# Editing a minibinder against a tail assembly chaperone

Target, a tail assembly chaperone (possibly a single domain): MEAIKLDIDTAVKLINDAIEERGEDYVYPKEPGRDCLYVHTDSVWDPDEEEYVYSEGTTPGCLVGLAFAKAGVPLEEFAPFEGSDAEALIDGFEAKGIVTDVDPKVKNLLYRAQFLQDSGSSWGQARKAAYAESLGCNPDGTMIDGN

Starting binder: NELFDRLMSYIAGMVEKLLKEVDSLKEMKKKLKRFKEDALLVIKYQGPPEEYEELKKEVEKQFDELIKFVEEKKKKK

Modelled complex:
């Protein structure tokens, strides 16, 4: 795959596309106090059916995982970084040539979106806060007029 | 306050994990400072605006206690 130029426009597109797929009100399901998973590879116990629900292979999990998966990153590339925050993931991808030209604001953006997701925010809420604080813009891309 | 309780529960879990993985008191304090900044963003964007100053004080108080707890854990090994 060709390296992903990780500038602001690309990061915004990837986040918006991930949220469009799962919805603004989507809350990533995880145990309280735990990190998200970029990729889901394990079966999940279904207490109602009393069985493991088999996923047909590896699927993108959290917001950052889905965003990079939609950009074409192979899902196996996430494995070394599970348990690490999005900044460490991006640094690792950059070292491997998966991403290039990384804007420092993008590292902040994805870290914040991940933290907000992991604290229990819906993806729409996470985007709103992360875009405002890291980029100074609304979810629709218009600039927040500070005056 | 459900938002505050959820947020501090998440933070407590992350701190417990990091105490096992990070040996340096300096690095732990650096991570706690960042977590406090992130917690305040959650309060700012998801909490009632009229409660922001009160919730901010509660977050700051909790992080002061977390720092003391971490200092005690790393001081005696």
């Amino acid at each position: 795959m060709e390296a992903i130029k990780l500038d602001i426009d690309t990061a915004v597109k990837l986040i918006n596309d991930a949220i469009e797929e799962r919805g603004e009100d989507y809350v990533y399901p995880k145990e309280p106090g735990r990190d998200c998973l970029y990729v889901h590879t394990d079966s999940v116990w279904d207490p109602d059916e009393e069985e493991y629900v088999y996923s047909e292979g590896t699927t993108p999990g959290c917001l950052v995982g889905l965003a990079f998966a939609k950009a074409g990153v192979p899902l196996e590339e996430f494995a070394p970084f599970e348990g690490s925050d999005a900044e460490a993931l991006i640094d690792g991808f950059e070292a491997k040539g998966i991403v290039t030209d990384v804007d420092p604001k993008v590292k902040n953006l994805l870290y914040r979106a991940q933290f907000l997701q992991d604290s229990g925010s819906s993806w729409g809420q996470a985007r709103k806060a992360a875009y405002a604080e890291s980029l100074g813009c609304n979810p629709d891309g218009t600039m927040i007029d500070g005056n | 306050n459900e938002l505050f309780d959820r947020l501090m529960s998440y933070i407590a879990g992350m701190v417990e994990k990091l105490l096992k993985e990070v040996d340096s008191l300096k690095e732990m304090k650096k991570k706690l400072k960042r977590f406090k900044e992130d917690a305040l963003l959650v309060i700012k964007y998801q909490g009632p605006p009229e409660e922001y100053e009160e919730l901010k004080k509660e977050v700051e108080k909790q992080f002061d206690e977390l720092i003391k707890f971490v200092e005690e854990k790393k001081k005696k090994k």

All structures and outcomes here are computed from models of the interface, not measured.

## Tyr10Ile + Leu41Phe

What do isoleucine in binder helix 1 and phenylalanine in helix 2 do?

Result: The candidate ranks worse, so the starting design remains the current lead. There, Tyr10 lies against target Gly33, Phe115, Asp118 and Ser119, and Leu41 against target Arg112 and Glu133. The edited binder cannot be placed reliably, leaving its contacts unknown.

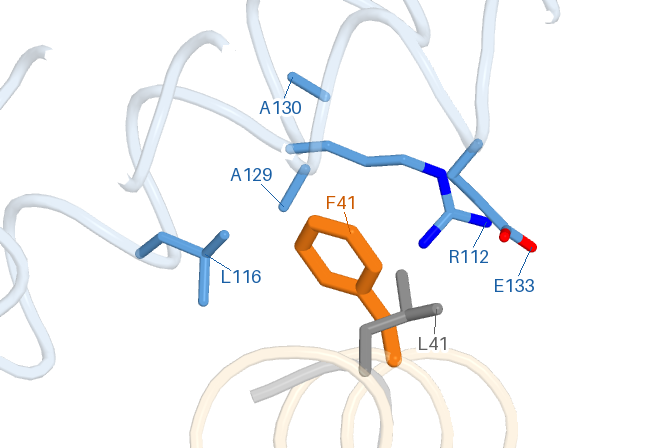
Leu41Phe near target Arg112 and Glu133, with the old side chain gray, the new one orange and target residues blue. Only one of the repeated predictions is pictured each time, with dashes for its possible hydrogen bonds; the description keeps to bonds found in a majority of the models.

## Leu7Phe + Asp38Met

How does a ring in helix 1 combine with removing a charge from helix 2?

Result: The pair is predicted to be neutral and is dropped. Phe7 meets target Phe115 and Ser119 more fully. Met38 trades a hydrogen bond to target Tyr111 for added packing on Arg112 and Leu116. Binder Arg6 and Lys17 lose hydrogen bonds to the target backbone, perhaps offsetting that packing.

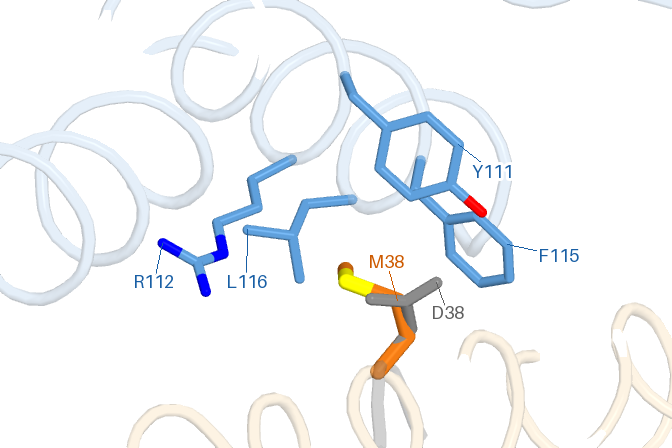
Asp38Met beside target Tyr111, Arg112, Phe115 and Leu116.

## Leu7Phe + Leu41Trp + Lys44Leu

What if Phe7 comes with tryptophan and leucine in helix 2?

Result: A large predicted loss rules the candidate out. Leucine cannot keep Lys44's salt bridge to target Glu133, and tryptophan may crowd Leu41's site, but without a trustworthy pose neither explanation can be checked.

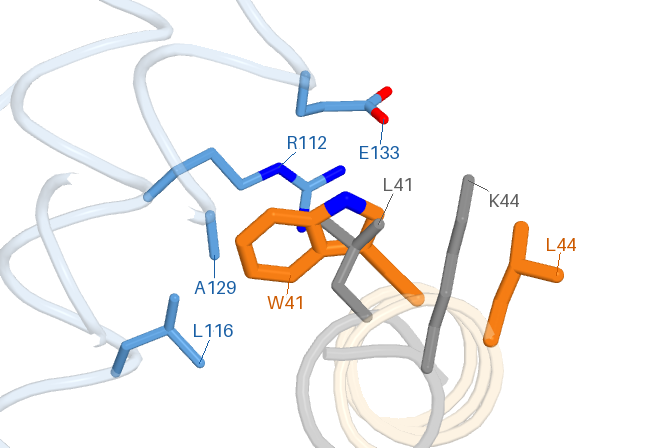
Leu41Trp + Lys44Leu near target Arg112 and Glu133.

## Tyr10Asn + Val42Phe

What happens when helix 1 loses a ring and helix 2 receives one?

Result: The candidate ranks far better and becomes the current lead. Asn10 gives up tyrosine's contacts with target Gly33 and Phe115 but hydrogen-bonds to Ser119. Phe42 covers target Leu116 and Ser119, where valine met Phe115 and Leu116.

Binder Met14 now reaches target Phe115 and binder Gln46 bonds to target Gln125, although binder Arg6 and Asp38 lose hydrogen bonds. A small amide and a broad ring may fit better around target Ser119, but neither edit can be credited alone.

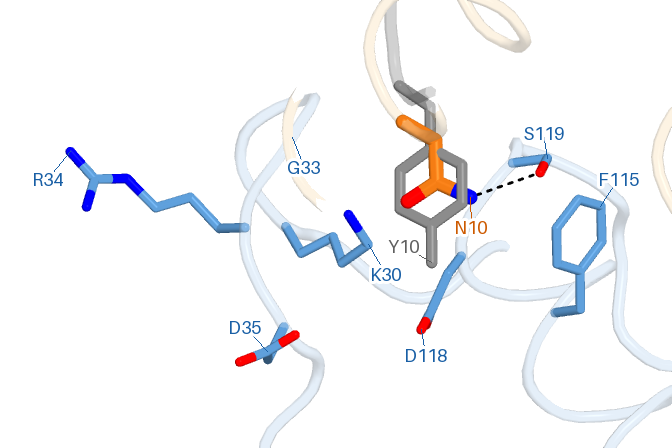
Tyr10Asn beside target Phe115, Asp118 and Ser119.

## Leu7Trp + Ser9Val

How does helix 1 respond to larger hydrophobic side chains?

Result: The calculation strongly disfavors them, and the lead stands. Trp7 rests on target Ser119 instead of Phe115, and Val9 meets target Pro32. Binder Asn10 loses its hydrogen bond to target Ser119 and its contact with Asp118, suggesting that the bulk disturbs this polar fit.

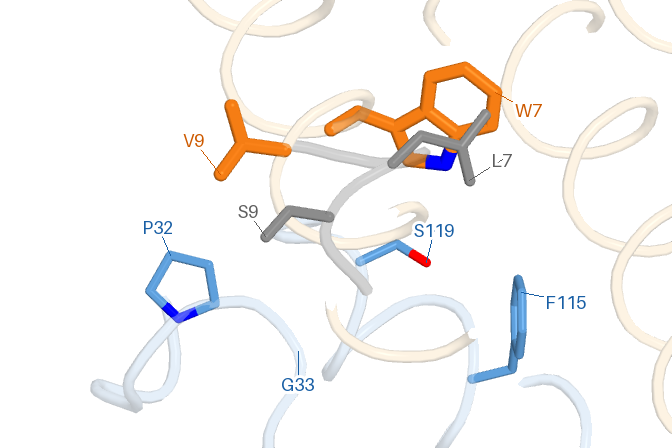
Leu7Trp + Ser9Val with target Pro32, Gly33, Phe115 and Ser119.

## Gly13His + Leu41Ile

What follows from adding a side chain in helix 1 and moving a branch in helix 2?

Result: A predicted gain makes this the current lead. Glycine only grazed target Gly33, whereas His13 packs against the Gly33–Arg34 loop and hydrogen-bonds to Gly33's backbone and to Asp35. Ile41 keeps leucine's partners, and binder Glu37 gains a salt bridge to target Arg112. The loop contacts are a plausible cause, though the edits are not separated.

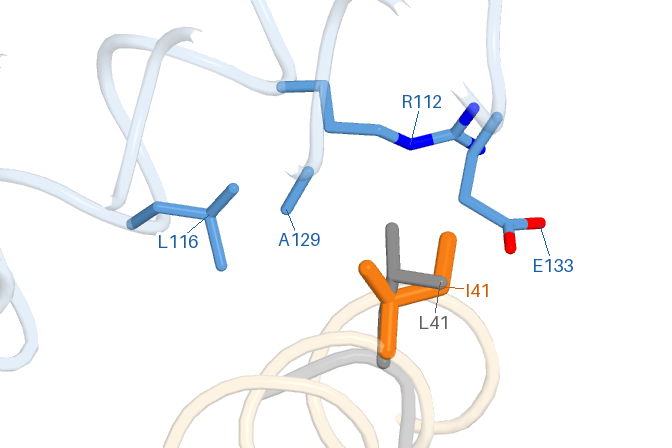
Leu41Ile near target Arg112 and Glu133.

## Tyr45Phe + Gln46Leu

What is the effect of stripping polar groups from these helix 2 neighbors?

Result: The candidate ranks far worse and is discarded. Phe45 preserves the ring's packing but lacks the hydroxyl that bonded to target Glu133. Leu46 still touches target Gln125 but cannot hydrogen-bond to it or to Ser121. This patch appears to need polar partners.

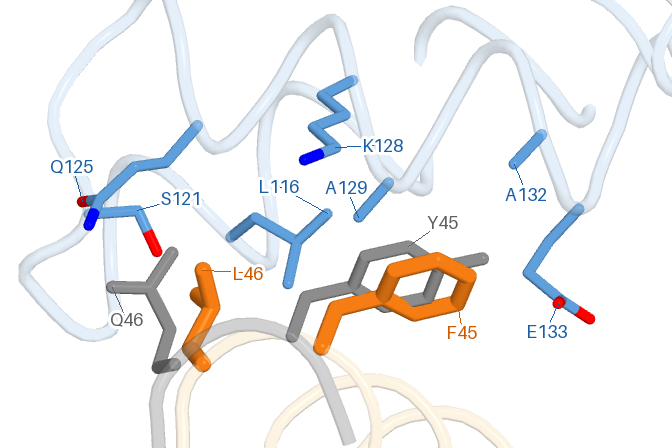
Tyr45Phe + Gln46Leu with target Ser121, Gln125 and Glu133.

## Arg6Lys + Ile11Thr

Do a different cation and a smaller, polar residue matter in helix 1?

Result: The ranking hardly moves, and neither edit is kept. Before and after, position 6 only skims target Ser119 and Gly120, and position 11 target Phe115, so little seems to be at stake.

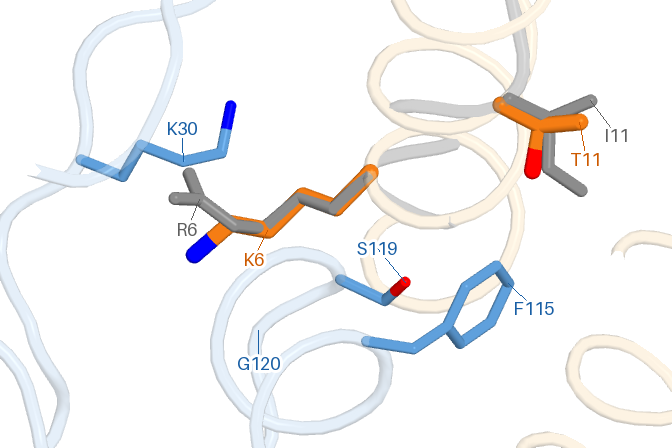
Arg6Lys + Ile11Thr near target Phe115, Ser119 and Gly120.

## Leu7Gln + Glu37Tyr

How do an amide in helix 1 and a tyrosine in helix 2 fare?

Result: They are predicted to be deleterious and are dropped. Polar Gln7 largely leaves target Phe115, and Tyr37 replaces the salt bridge to target Arg112 with packing. Binder Asn10 shifts its hydrogen bond from target Ser119 to Lys30, and binder Gln46 loses its bond to target Gln125.

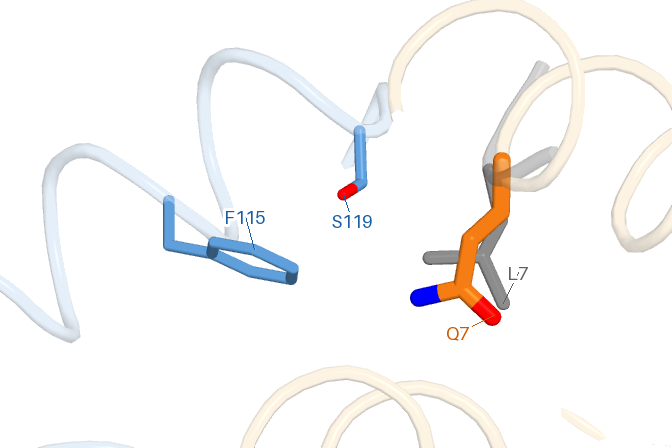
Leu7Gln beside target Phe115 and Ser119.

## Leu3Lys + Glu37Tyr

What if Tyr37 is paired instead with lysine early in helix 1?

Result: The candidate ranks about level with the lead, which stays. Position 3 has no lasting target contact, and Tyr37 only brushes target Arg112 and Glu133. The salt bridge thus seems dispensable, pointing to Leu7Gln as the likelier cause of the previous loss.

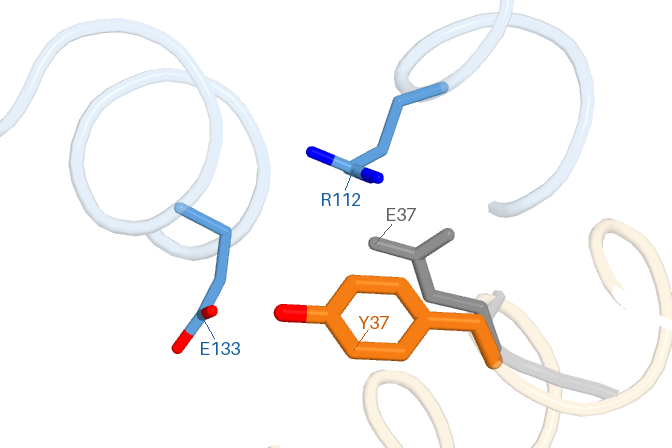
Glu37Tyr near target Arg112 and Glu133.

## Ser9Asp + Met28Ala + Glu37Lys

What comes of an acid in helix 1, with a truncation and a charge reversal in helix 2?

Result: The calculation favors this set, which becomes the current lead. Unlike serine, Asp9 engages the target loop, packing against Pro32 and hydrogen-bonding to Gly33's backbone. Position 28 stays off the interface. Lys37 replaces a salt bridge with a like charge near target Arg112. The loop contacts may outweigh that repulsion, but no edit is isolated.

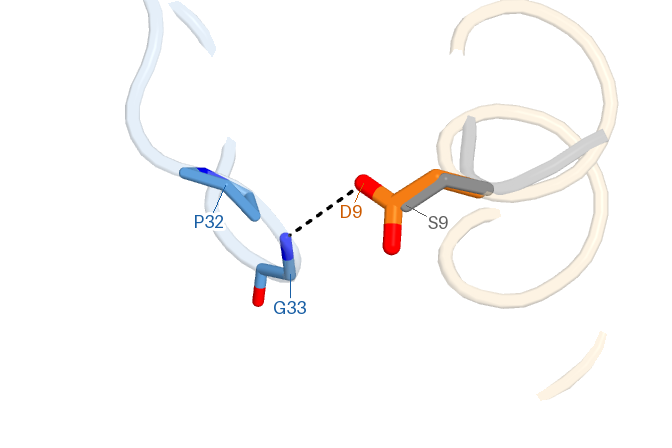
Ser9Asp beside target Pro32 and Gly33.

## Arg6Pro + Phe35Ile

What do proline in helix 1 and isoleucine in helix 2 change?

Result: The prediction is neutral, so the lead holds. Both positions remain marginal to the interface. Binder Leu7 gains a backbone hydrogen bond with target Ser119 while binder Ile11 leaves target Phe115, possibly an even trade.

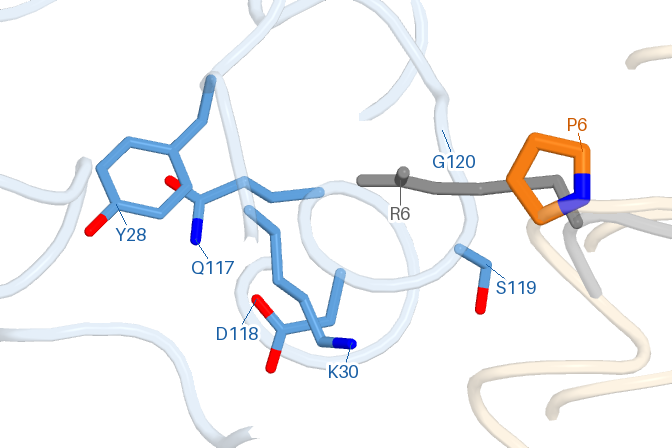
Arg6Pro near target Asp118, Ser119 and Gly120.

## Ser24Pro + Ile43Val

How does the binder take a loop proline and a shorter helix 2 side chain?

Result: The predicted loss is large, and both edits are rejected. Neither position contacts the target steadily, before or after. Binder Ile11 loses its packing on target Phe115, but it also does so in the previous, neutral candidate, so the contacts do not explain this outcome.

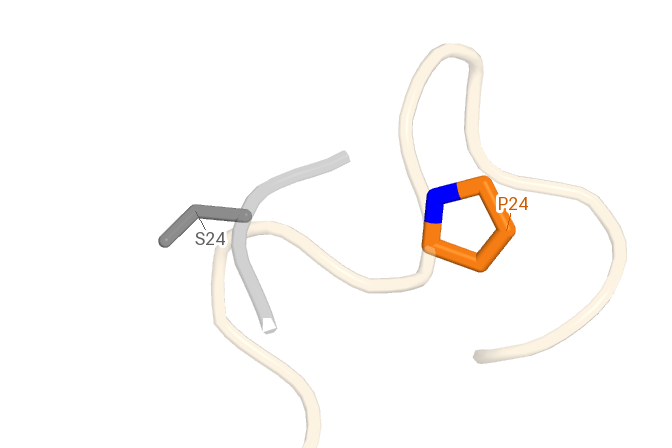
Ser24Pro, with the old binder overlaid on the new pose and no target residue close enough to draw.

## His13Asn + Lys29Tyr

What happens with an amide at helix 1 position 13 and a ring in helix 2?

Result: Neither gain nor loss is predicted, and the lead is unchanged. Asn13 keeps the hydrogen bond to target Asp35 but sheds histidine's other loop contacts. A new salt bridge from binder Asp9 to target Lys30 may compensate. Position 29 makes no stable target contact.

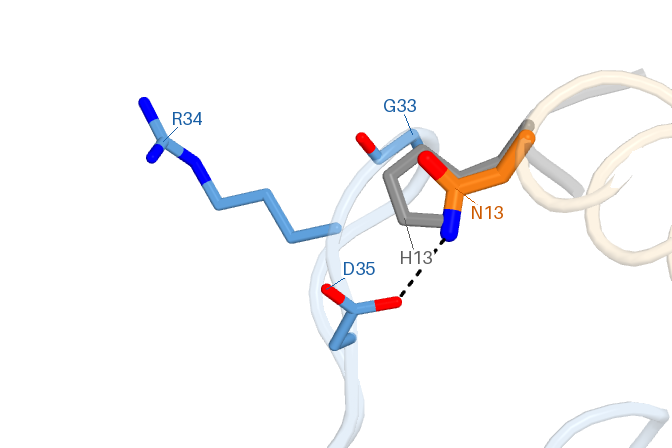
His13Asn beside target Gly33, Arg34 and Asp35.

## Arg6Pro + Ile67Val

How does Pro6 fare alongside a trim in helix 3?

Result: The candidate ranks about the same and is set aside. Pro6, like arginine, scarcely reaches target Ser119, and position 67 lies off the interface. Arg6 therefore appears to contribute little here.

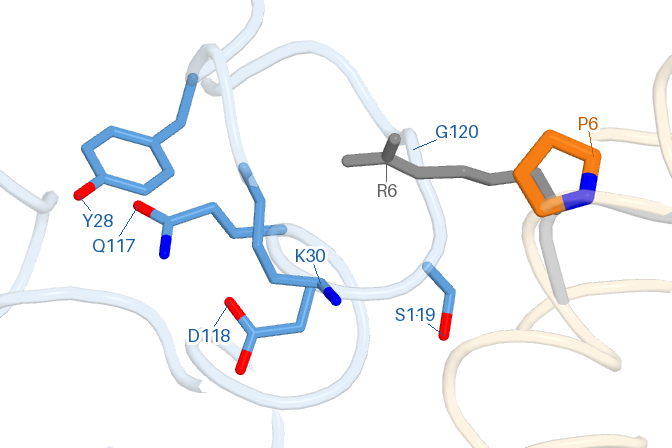
Arg6Pro with target Asp118, Ser119 and Gly120.

## Asn10Tyr + His13Ser + Phe42Val

What if positions 10 and 42 revert while position 13 becomes serine?

Result: The combination is disfavored by the calculation and is not kept. Tyr10 regains target Phe115 but lacks the hydrogen bond to Ser119, and Val42 exchanges target Ser119 for Phe115. Ser13 merely packs against target Gly33. Binder Leu7 and Met14 both leave target Phe115. This fits a benefit from Asn10 with Phe42, though His13Ser may share responsibility.

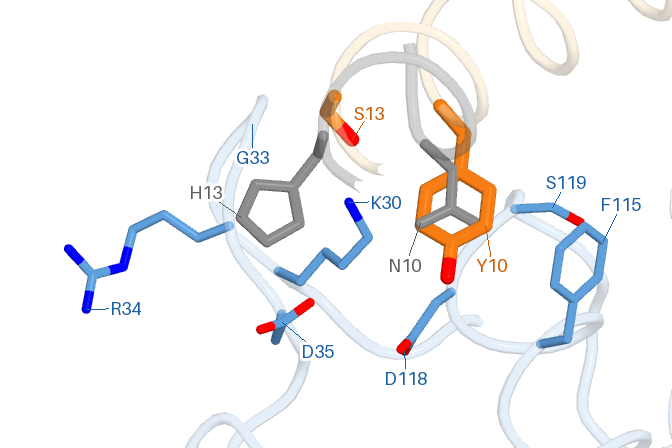
Asn10Tyr + His13Ser near target Gly33, Asp35, Phe115 and Ser119.

## Ile11Val + Phe35Ile

What do smaller hydrophobic residues in helices 1 and 2 do?

Result: They are predicted to be neutral, leaving the lead in place. Val11 withdraws from target Phe115, and position 35 stays peripheral. Other binder residues still cover that ring, which may explain the tolerance.

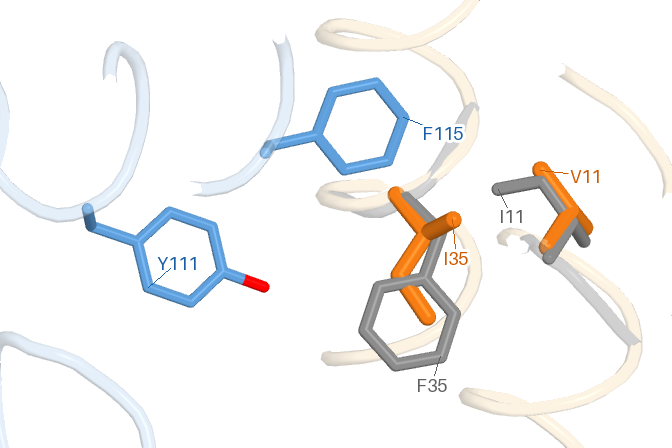
Ile11Val + Phe35Ile near target Tyr111 and Phe115.

## Lys75Ala + Lys76Glu

Does charge in the binder's C-terminal tail matter?

Result: The ranking is essentially unchanged, and the edits are dropped. Neither position holds a target contact in either form.

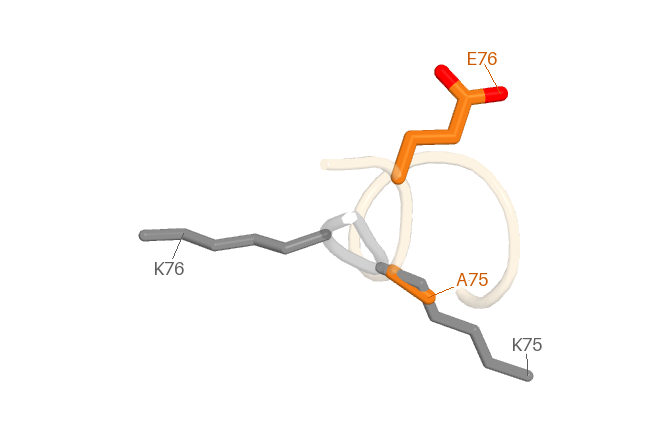
Lys75Ala + Lys76Glu, with no target residue close enough to draw.

## Ser9Asp + Tyr10Asn + Gly13His + Met28Ala + Glu37Lys + Leu41Ile + Val42Phe

The best design carries these edits, ranks far better than the start and has a confidently predicted interface.

Final binder: NELFDRLMDNIAHMVEKLLKEVDSLKEAKKKLKRFKKDALIFIKYQGPPEEYEELKKEVEKQFDELIKFVEEKKKKK

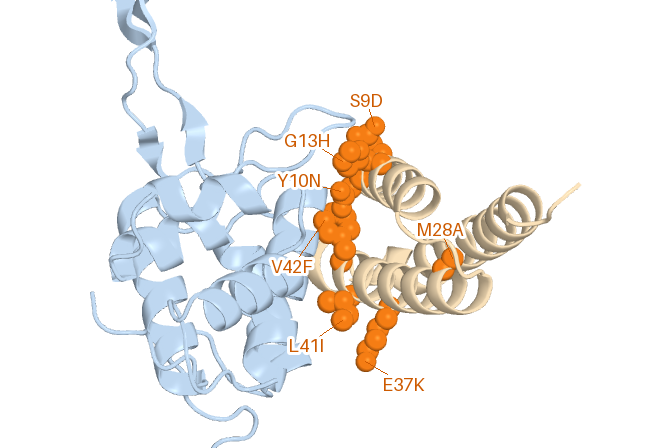
The final complex, with the target pale blue, the binder pale orange and side chains that differ from the start as orange spheres.

In helix 1, the predictions favor polar side chains at positions 9 and 13 for the target's Pro32–Asp35 loop, with Lys17 pairing with target Asp35. Hydrophobic Leu7 and Met14 cover target Phe115. Small, polar Asn10 together with aromatic Phe42 on helix 2 suits the surface around target Ser119.

In helix 2, they favor hydrogen bonds from Tyr45 to target Glu133 and from Gln46 to target Ser121, plus a medium aliphatic residue at 41. Binder Arg34, Asp38 and Lys44 form modelled salt bridges with target Glu87, Arg112 and Glu133, respectively.

Judging from combined edits, the predictions discourage aromatics at 41, tryptophan or glutamine at 7, nonpolar replacements at 45 and 46 together, and Ser24Pro + Ile43Val, even though that pair makes no steady contact with the target.